Mutations in a minibinder against a yeast adenylate cyclase

The target was the guanylate cyclase domain of adenylate cyclase from Lachancea kluyveri.

Target sequence: AIVFTDIKNSTFLWELFPDAMRAAIKTHNDIMRRQLRIYGGYEVKTEGDAFMVAFPTPTSALVWCLSVQLKLLEAEWPEEITSIQDGCLITDNSGTKVYLGLSVRMGVHWGCPVPEIDLVTQRMDYLGPVVNKAARVS

Starting binder: NLERLLRELDEILAEAERYAPGFSVVIERINITPYAEKPFSEEEFEELKRRLIEILRRIRRELAQ

Co-folded model of the target and the binder:
Amino acid sequence: AIVFTDIKNSTFLWELFPDAMRAAIKTHNDIMRRQLRIYGGYEVKTEGDAFMVAFPTPTSALVWCLSVQLKLLEAEWPEEITSIQDGCLITDNSGTKVYLGLSVRMGVHWGCPVPEIDLVTQRMDYLGPVVNKAARVS
Amino acid sequence: NLERLLRELDEILAEAERYAPGFSVVIERINITPYAEKPFSEEEFEELKRRLIEILRRIRRELAQ
């Protein structure tokens, strides 16, 4: 199983808060990699904030995604990140955190793609329609 | 408890591979969005999607403890 990830609006955040983004990316990458080791994933390629990781099974890939999303909610983020709409704290009716910090999009695909495919470029093409559906939830 | 949920997820994913080749899932924060480019049956795909979202939500609750 292959997972592609990226940070929503990262270019905008880099331009607006470069120092805060440097800290936030370190937090993000540490969480990604620590959970990768826990769930037995392999970091295939990373370009900035975009990860391409592989798992033996789609089950382990999905559990990793859920675990990372939870750890991102528990993390400490620079005030600049939490002060904007995309990074501010949102809780559900019970007071449980549902949104905080960097918003990371994760696409999980099972079955190995052809190895010579430009997976970074293909990731953007593949995530476009699905990301549009997710965006209308907001 | 988590082990049972992971077994159920395995079964759902194996079924997805048979019914909807190229089946995928997008996760962003709490949002879980299953997608299939060419499912063999729209009715079976919608059923599969509901089961997948439910099991993943249960797994997320277990991981949060």

All structures and binding effects described here were computed, and none has been checked by experiment.

1. The starting binder served as the reference for S24T+I30P. Its Ser24 lay against target His109 and hydrogen-bonded to Tyr126, while its Ile30 touched target Val98. The variant was predicted to bind less strongly and was dropped. Thr24 hydrogen-bonded to His109 but lost Tyr126, and Pro30 added target Tyr99. Either mutation could have been responsible.

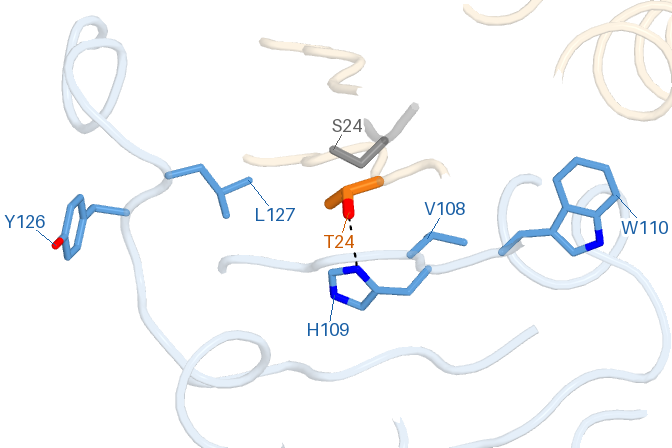
S24T near target His109 and Tyr126, with the old side chain gray, the new one orange and target residues blue. Each close-up shows one of several predicted models, with close polar atoms joined by dashes; the text follows the consensus of the predictions, so the two can differ.

2. I30P+E44K changed the loop isoleucine beside target Val98 and a second-helix glutamate with no lasting target contact. In this binder, the pair was a slight setback for predicted binding. Lys44 also stayed unengaged and Pro30 only grazed Val98, making the proline the likelier cause.

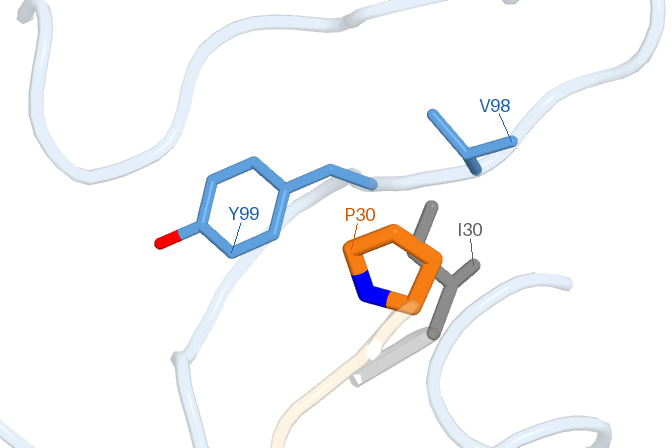
I30P beside target Val98 and Tyr99.

3. F23W+E28M replaced a loop phenylalanine resting on target Trp110 and a first-strand glutamate that hydrogen-bonded to target Ser103 and touched Arg105. Modeled affinity seemed to stay about where it was. Trp23 added a backbone bond with Trp110, while Met28 exchanged the Ser103 bond for contact with target Lys8, so gains and losses may have canceled.

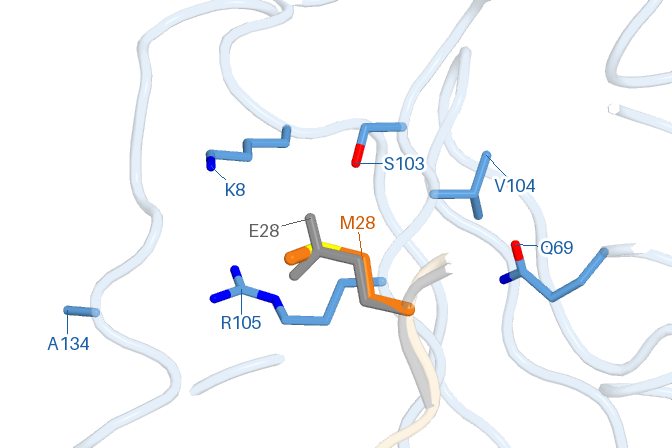
E28M among target Lys8, Ser103 and Arg105.

4. S24I+R29Y altered the serine by target His109 and Tyr126, along with a loop arginine that hydrogen-bonded to target Gln69, Asp86, Gly101 and Ser103. Predicted affinity came out essentially flat. Ile24 touched target His109 and Arg123. Tyr29 kept the backbone bond to Gln69 and bonded to the target backbone at Leu100 and Leu102, perhaps substituting for the arginine's network.

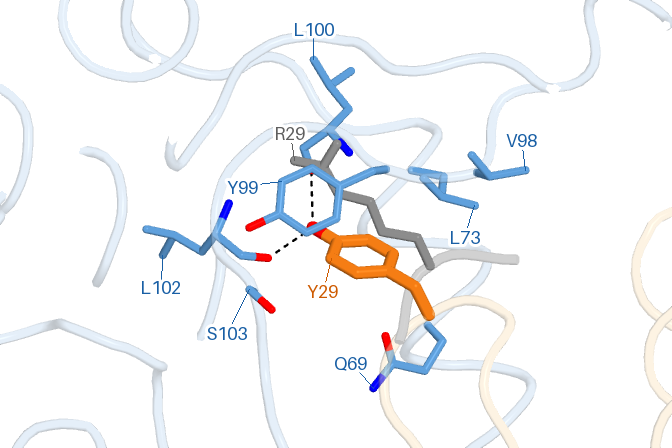
R29Y with target Gln69, Tyr99, Leu100 and Leu102.

5. F23M+I55S changed the phenylalanine on target Trp110 and a second-helix isoleucine that made no regular target contact. The variant was expected to bind about as strongly as the reference. Met23 still leaned on Trp110 and Ser55 remained uninvolved, suggesting that a flexible hydrophobic chain could stand in for the ring.

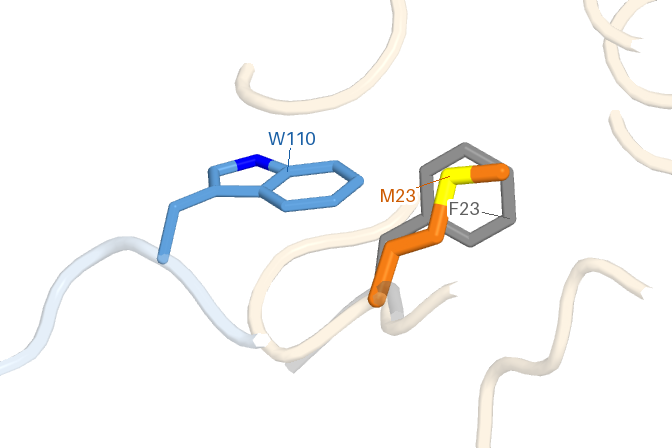
F23M next to target Trp110.

6. R29G+I30G removed both the hydrogen-bonding arginine side chain by target Ser103 and the isoleucine on target Val98. For modeled binding, this was a roughly neutral change. Only a faint contact between Gly29 and target Gln69 survived at these positions. Either the side chains contributed little, or new backbone bonds to target Trp110 and Cys112 compensated.

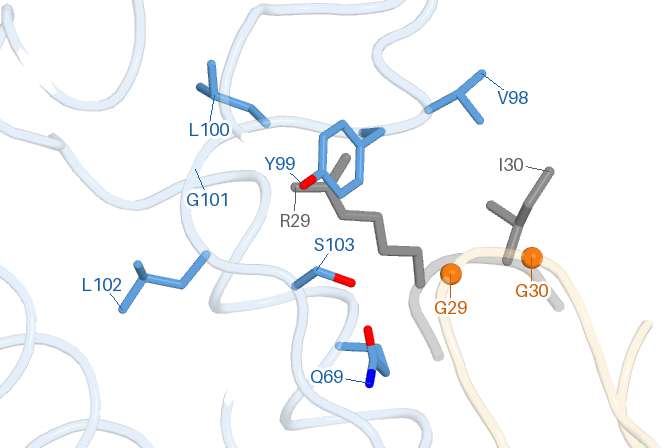
R29G+I30G near target Gln69, Val98 and Ser103.

7. E17A+F23M changed neighbors of target Trp110: a first-helix glutamate that brushed it and the phenylalanine resting on it. The pair appeared to leave computed affinity much as it was. Ala17 lost contact, while Met23 kept its packing and gained a backbone bond with Trp110. The glutamate was probably dispensable here.

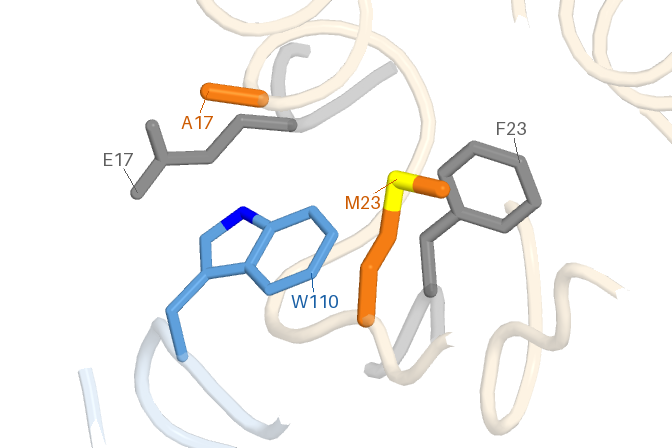
E17A+F23M around target Trp110.

8. L6W+I59F enlarged a residue on each binder helix, where Leu6 had touched target Thr59 and Ile59 had touched target Leu66. The affinity prediction hardly moved. Trp6 extended to target Tyr39, Ser60 and Val63, and Phe59 also reached Val63. Contacts lost elsewhere, including binder Leu9 with target Leu62, may have offset the extra packing.

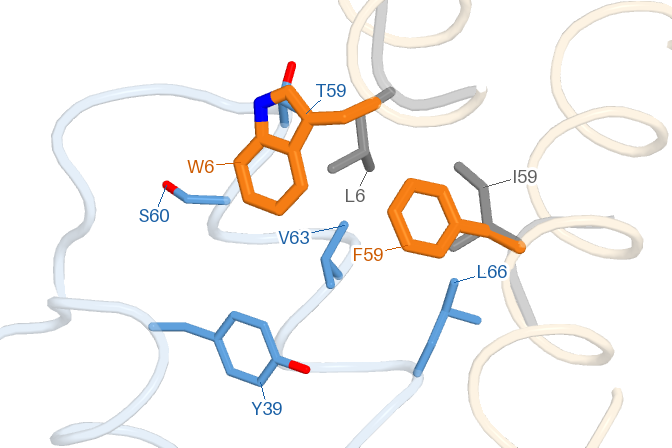
L6W+I59F with target Tyr39, Thr59, Val63 and Leu66.

9. R29S+I30W replaced the arginine bonded to the target's Ser103 region and the isoleucine on target Val98. The variant was predicted to bind slightly more strongly and became the reference. Ser29 retained only the backbone bond to target Gln69, but Trp30 spread across target Leu70, Leu73 and Val98. Covering that hydrophobic patch plausibly helped, although neither mutation was tried alone.

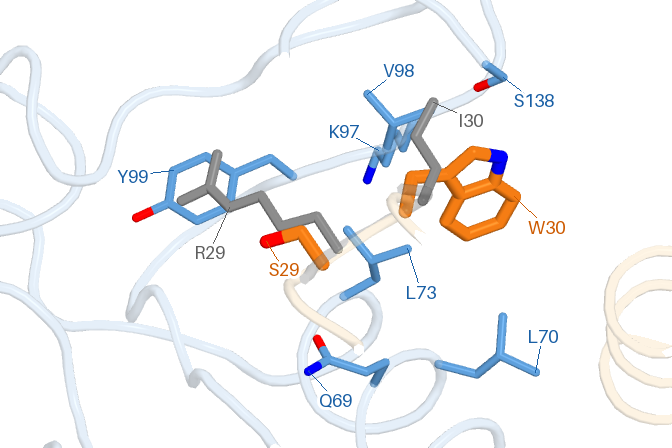
R29S+I30W with target Gln69, Leu70, Leu73 and Val98.

10. S29G+N31E changed the serine bonded to target Gln69 and a second-strand asparagine that skimmed target Ala135 and Val137. Introduced into the new reference, the pair was about neutral for predicted binding. Gly29 preserved the bond, which used the binder's backbone and so needed no side chain. Glu31 merely brushed target Tyr99.

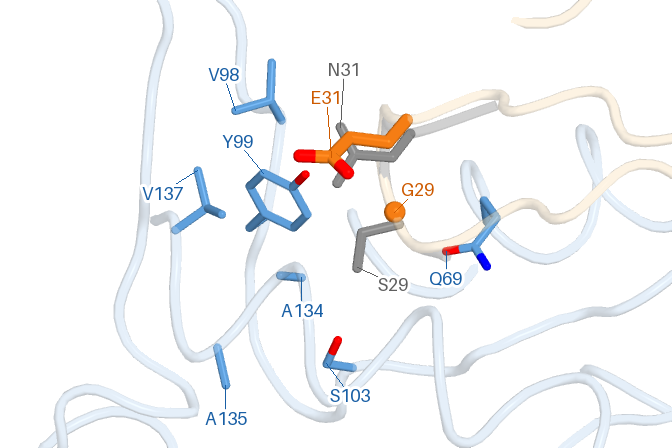
S29G+N31E near target Gln69, Tyr99, Ala135 and Val137.

11. S24T+W30P replaced the serine against target His109 and the tryptophan over target Leu70, Leu73 and Val98. The mutations appeared to lower modeled affinity. Thr24 hydrogen-bonded to His109, but Pro30 held only Val98, and binder Ser29 lost its bond to target Gln69. The looser loop could explain this, though S24T had now accompanied a decline twice.

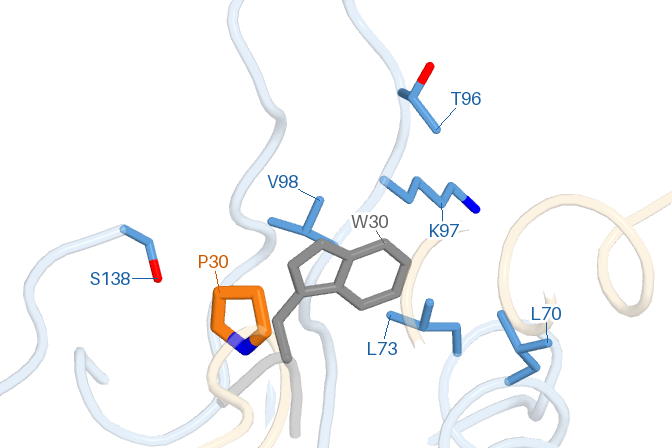
W30P beside target Leu70, Leu73 and Val98.

12. E28H+T33K changed the glutamate by target Ser103, Arg105 and Val131, and a second-strand threonine on target Val130. Computed affinity stayed roughly level. His28 kept the Ser103 hydrogen bond and added one to target Ser138, while Lys33 moved to target Val137. Histidine seemed able to take over the glutamate's polar role.

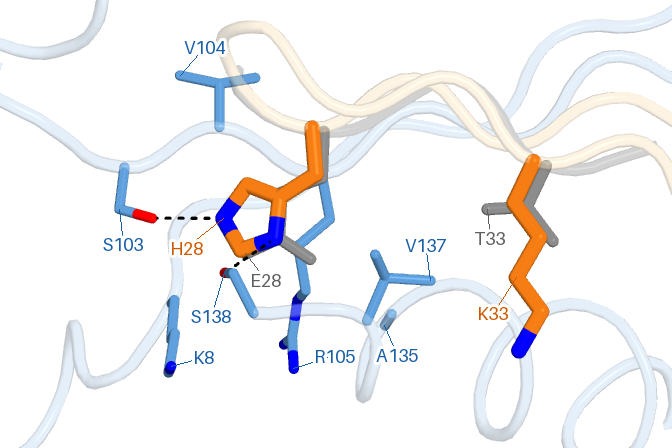
E28H+T33K with target Ser103, Arg105, Val137 and Ser138.

13. I59M+L63G altered the binder's second helix, where Ile59 met target Leu66 and Leu63 met target Val63. The variant was predicted to bind far less strongly. Both new residues made only glancing contact, and binder Arg60 and Trp30 lost target Leu66 and Leu70, respectively. Glycine removes hydrophobic bulk and tends to destabilize helices, a likely cause, although the methionine may have contributed.

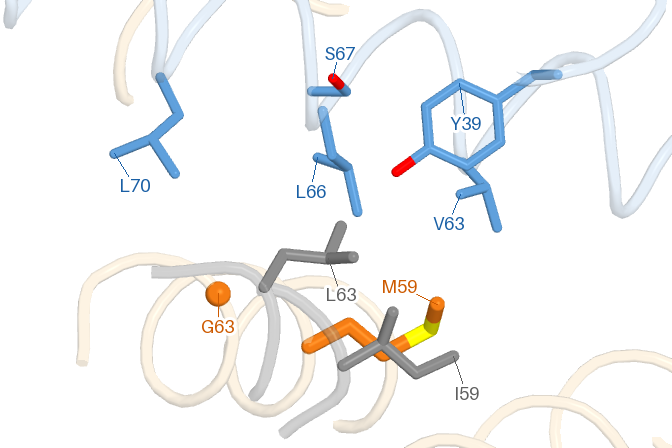
I59M+L63G opposite target Val63, Leu66 and Leu70.

14. F23M+W30H exchanged the phenylalanine on target Trp110 and the tryptophan on target Leu70, Leu73 and Val98. In this binder, the pair made little difference to expected binding. Met23 held Trp110. His30 gave up the leucines but hydrogen-bonded to the Val98 backbone, as did binder Ser29, so polar contacts may have replaced hydrophobic ones.

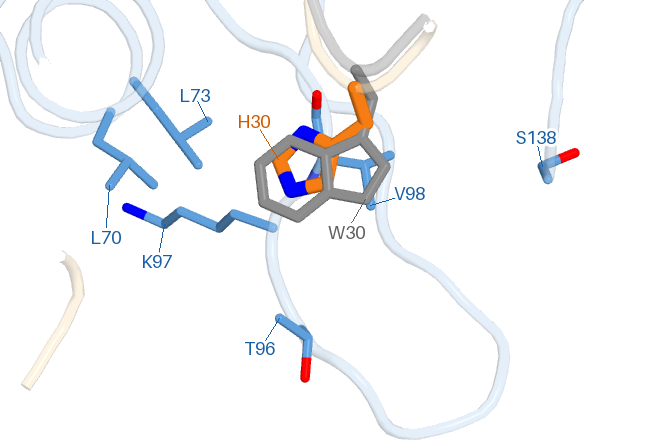
W30H near target Leu70, Leu73 and Val98.

15. E17A+S29G trimmed the glutamate at the edge of target Trp110 and the serine bonded to target Gln69. This seemed to leave predicted affinity lower. Ala17 had no lasting contact, and Gly29 kept the Gln69 bond. The contacts did not explain the decline, and each mutation had been tolerated in another pairing.

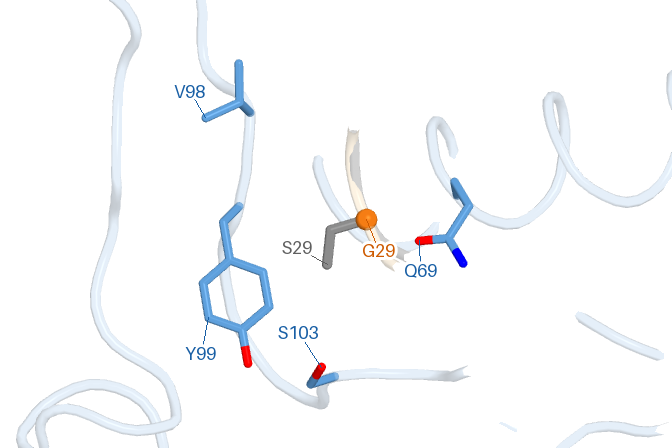
S29G with target Gln69, Val98, Tyr99 and Ser103.

16. S29G+W30P replaced the serine at target Gln69 and the tryptophan over target Leu70, Leu73 and Val98. Predicted affinity rose slightly, and this design became the reference. Gly29 kept the Gln69 bond, Pro30 sat against target Val98 and Tyr99, and binder Asn31 hydrogen-bonded to Tyr99. Binder Ile27 also reached target Leu66. Glycine's flexibility may have accommodated the proline, which had followed arginine or serine in the earlier, poorer designs.

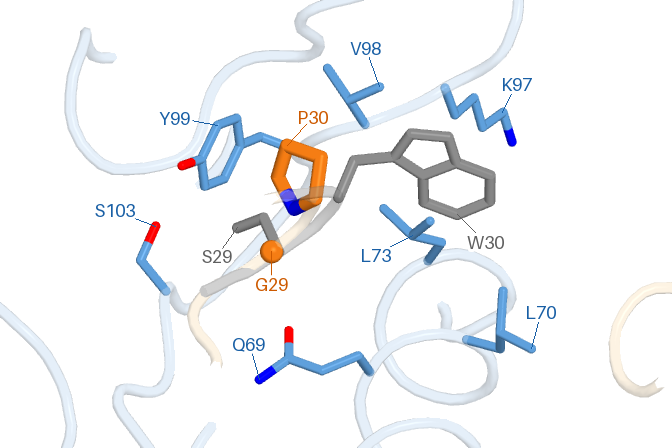
S29G+W30P near target Gln69, Val98 and Tyr99.

17. F23M+E28H changed the phenylalanine that touched and backbone-bonded to target Trp110, and the glutamate, now contacting only target Arg105. Introduced here, the pair improved predicted binding and was kept. Met23 rested on Trp110 without the backbone bond, and His28 restored the hydrogen bond to target Ser103 lost in design 16. That might explain why E28H had accompanied no gain in design 12, whose reference already had the bond, but Met23's share could not be separated.

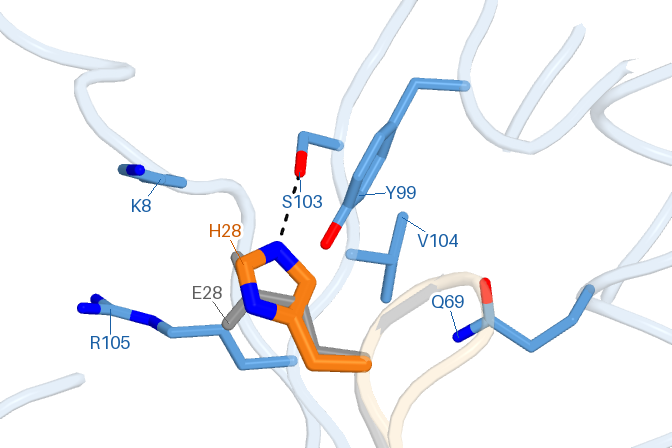
E28H beside target Ser103 and Arg105.

Design 17 was the best overall, carrying F23M+E28H+R29G+I30P relative to the start. It was predicted to bind far better than the starting binder, with a confidently modeled interface.

Final binder: NLERLLRELDEILAEAERYAPGMSVVIHGPNITPYAEKPFSEEEFEELKRRLIEILRRIRRELAQ

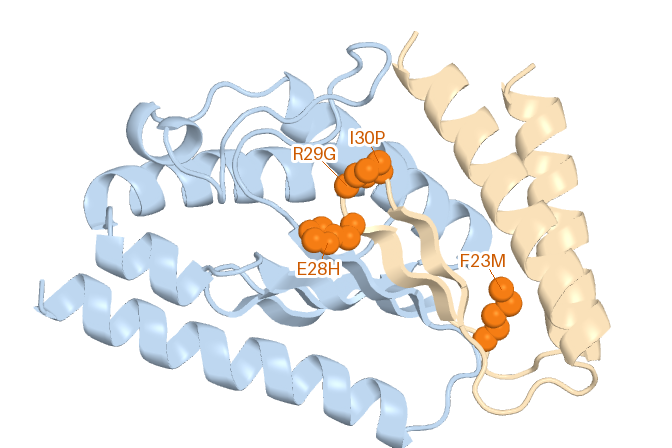
The final complex, with the target pale blue, the binder pale orange and side chains that differ from the start as orange spheres.

The predictions favored a binder that laid hydrophobic side chains along the target helix from Pro58 to Leu70, using Leu9, Leu13, Leu56, Ile59 and Leu63 of its own helices. Alongside them, binder Val25 and Ile27 paired through their backbones with target Val108 and Met106. Binder position 23 suited a hydrophobic residue against target Trp110, not necessarily an aromatic one. The preferred combination had methionine there, a histidine at 28 hydrogen-bonding to target Ser103, and Gly29 and Pro30 meeting target Gln69, Val98 and Tyr99.

The models argued most strongly against disturbing binder Ile59 and Leu63 together with methionine and glycine, while larger aromatics at binder positions 6 and 59 brought no clear gain. Designs with Thr24, or with Pro30 lacking a preceding glycine, also fared worse, although Thr24 was never tried apart from that proline. Binder positions 29 and 30 appeared best chosen as a pair.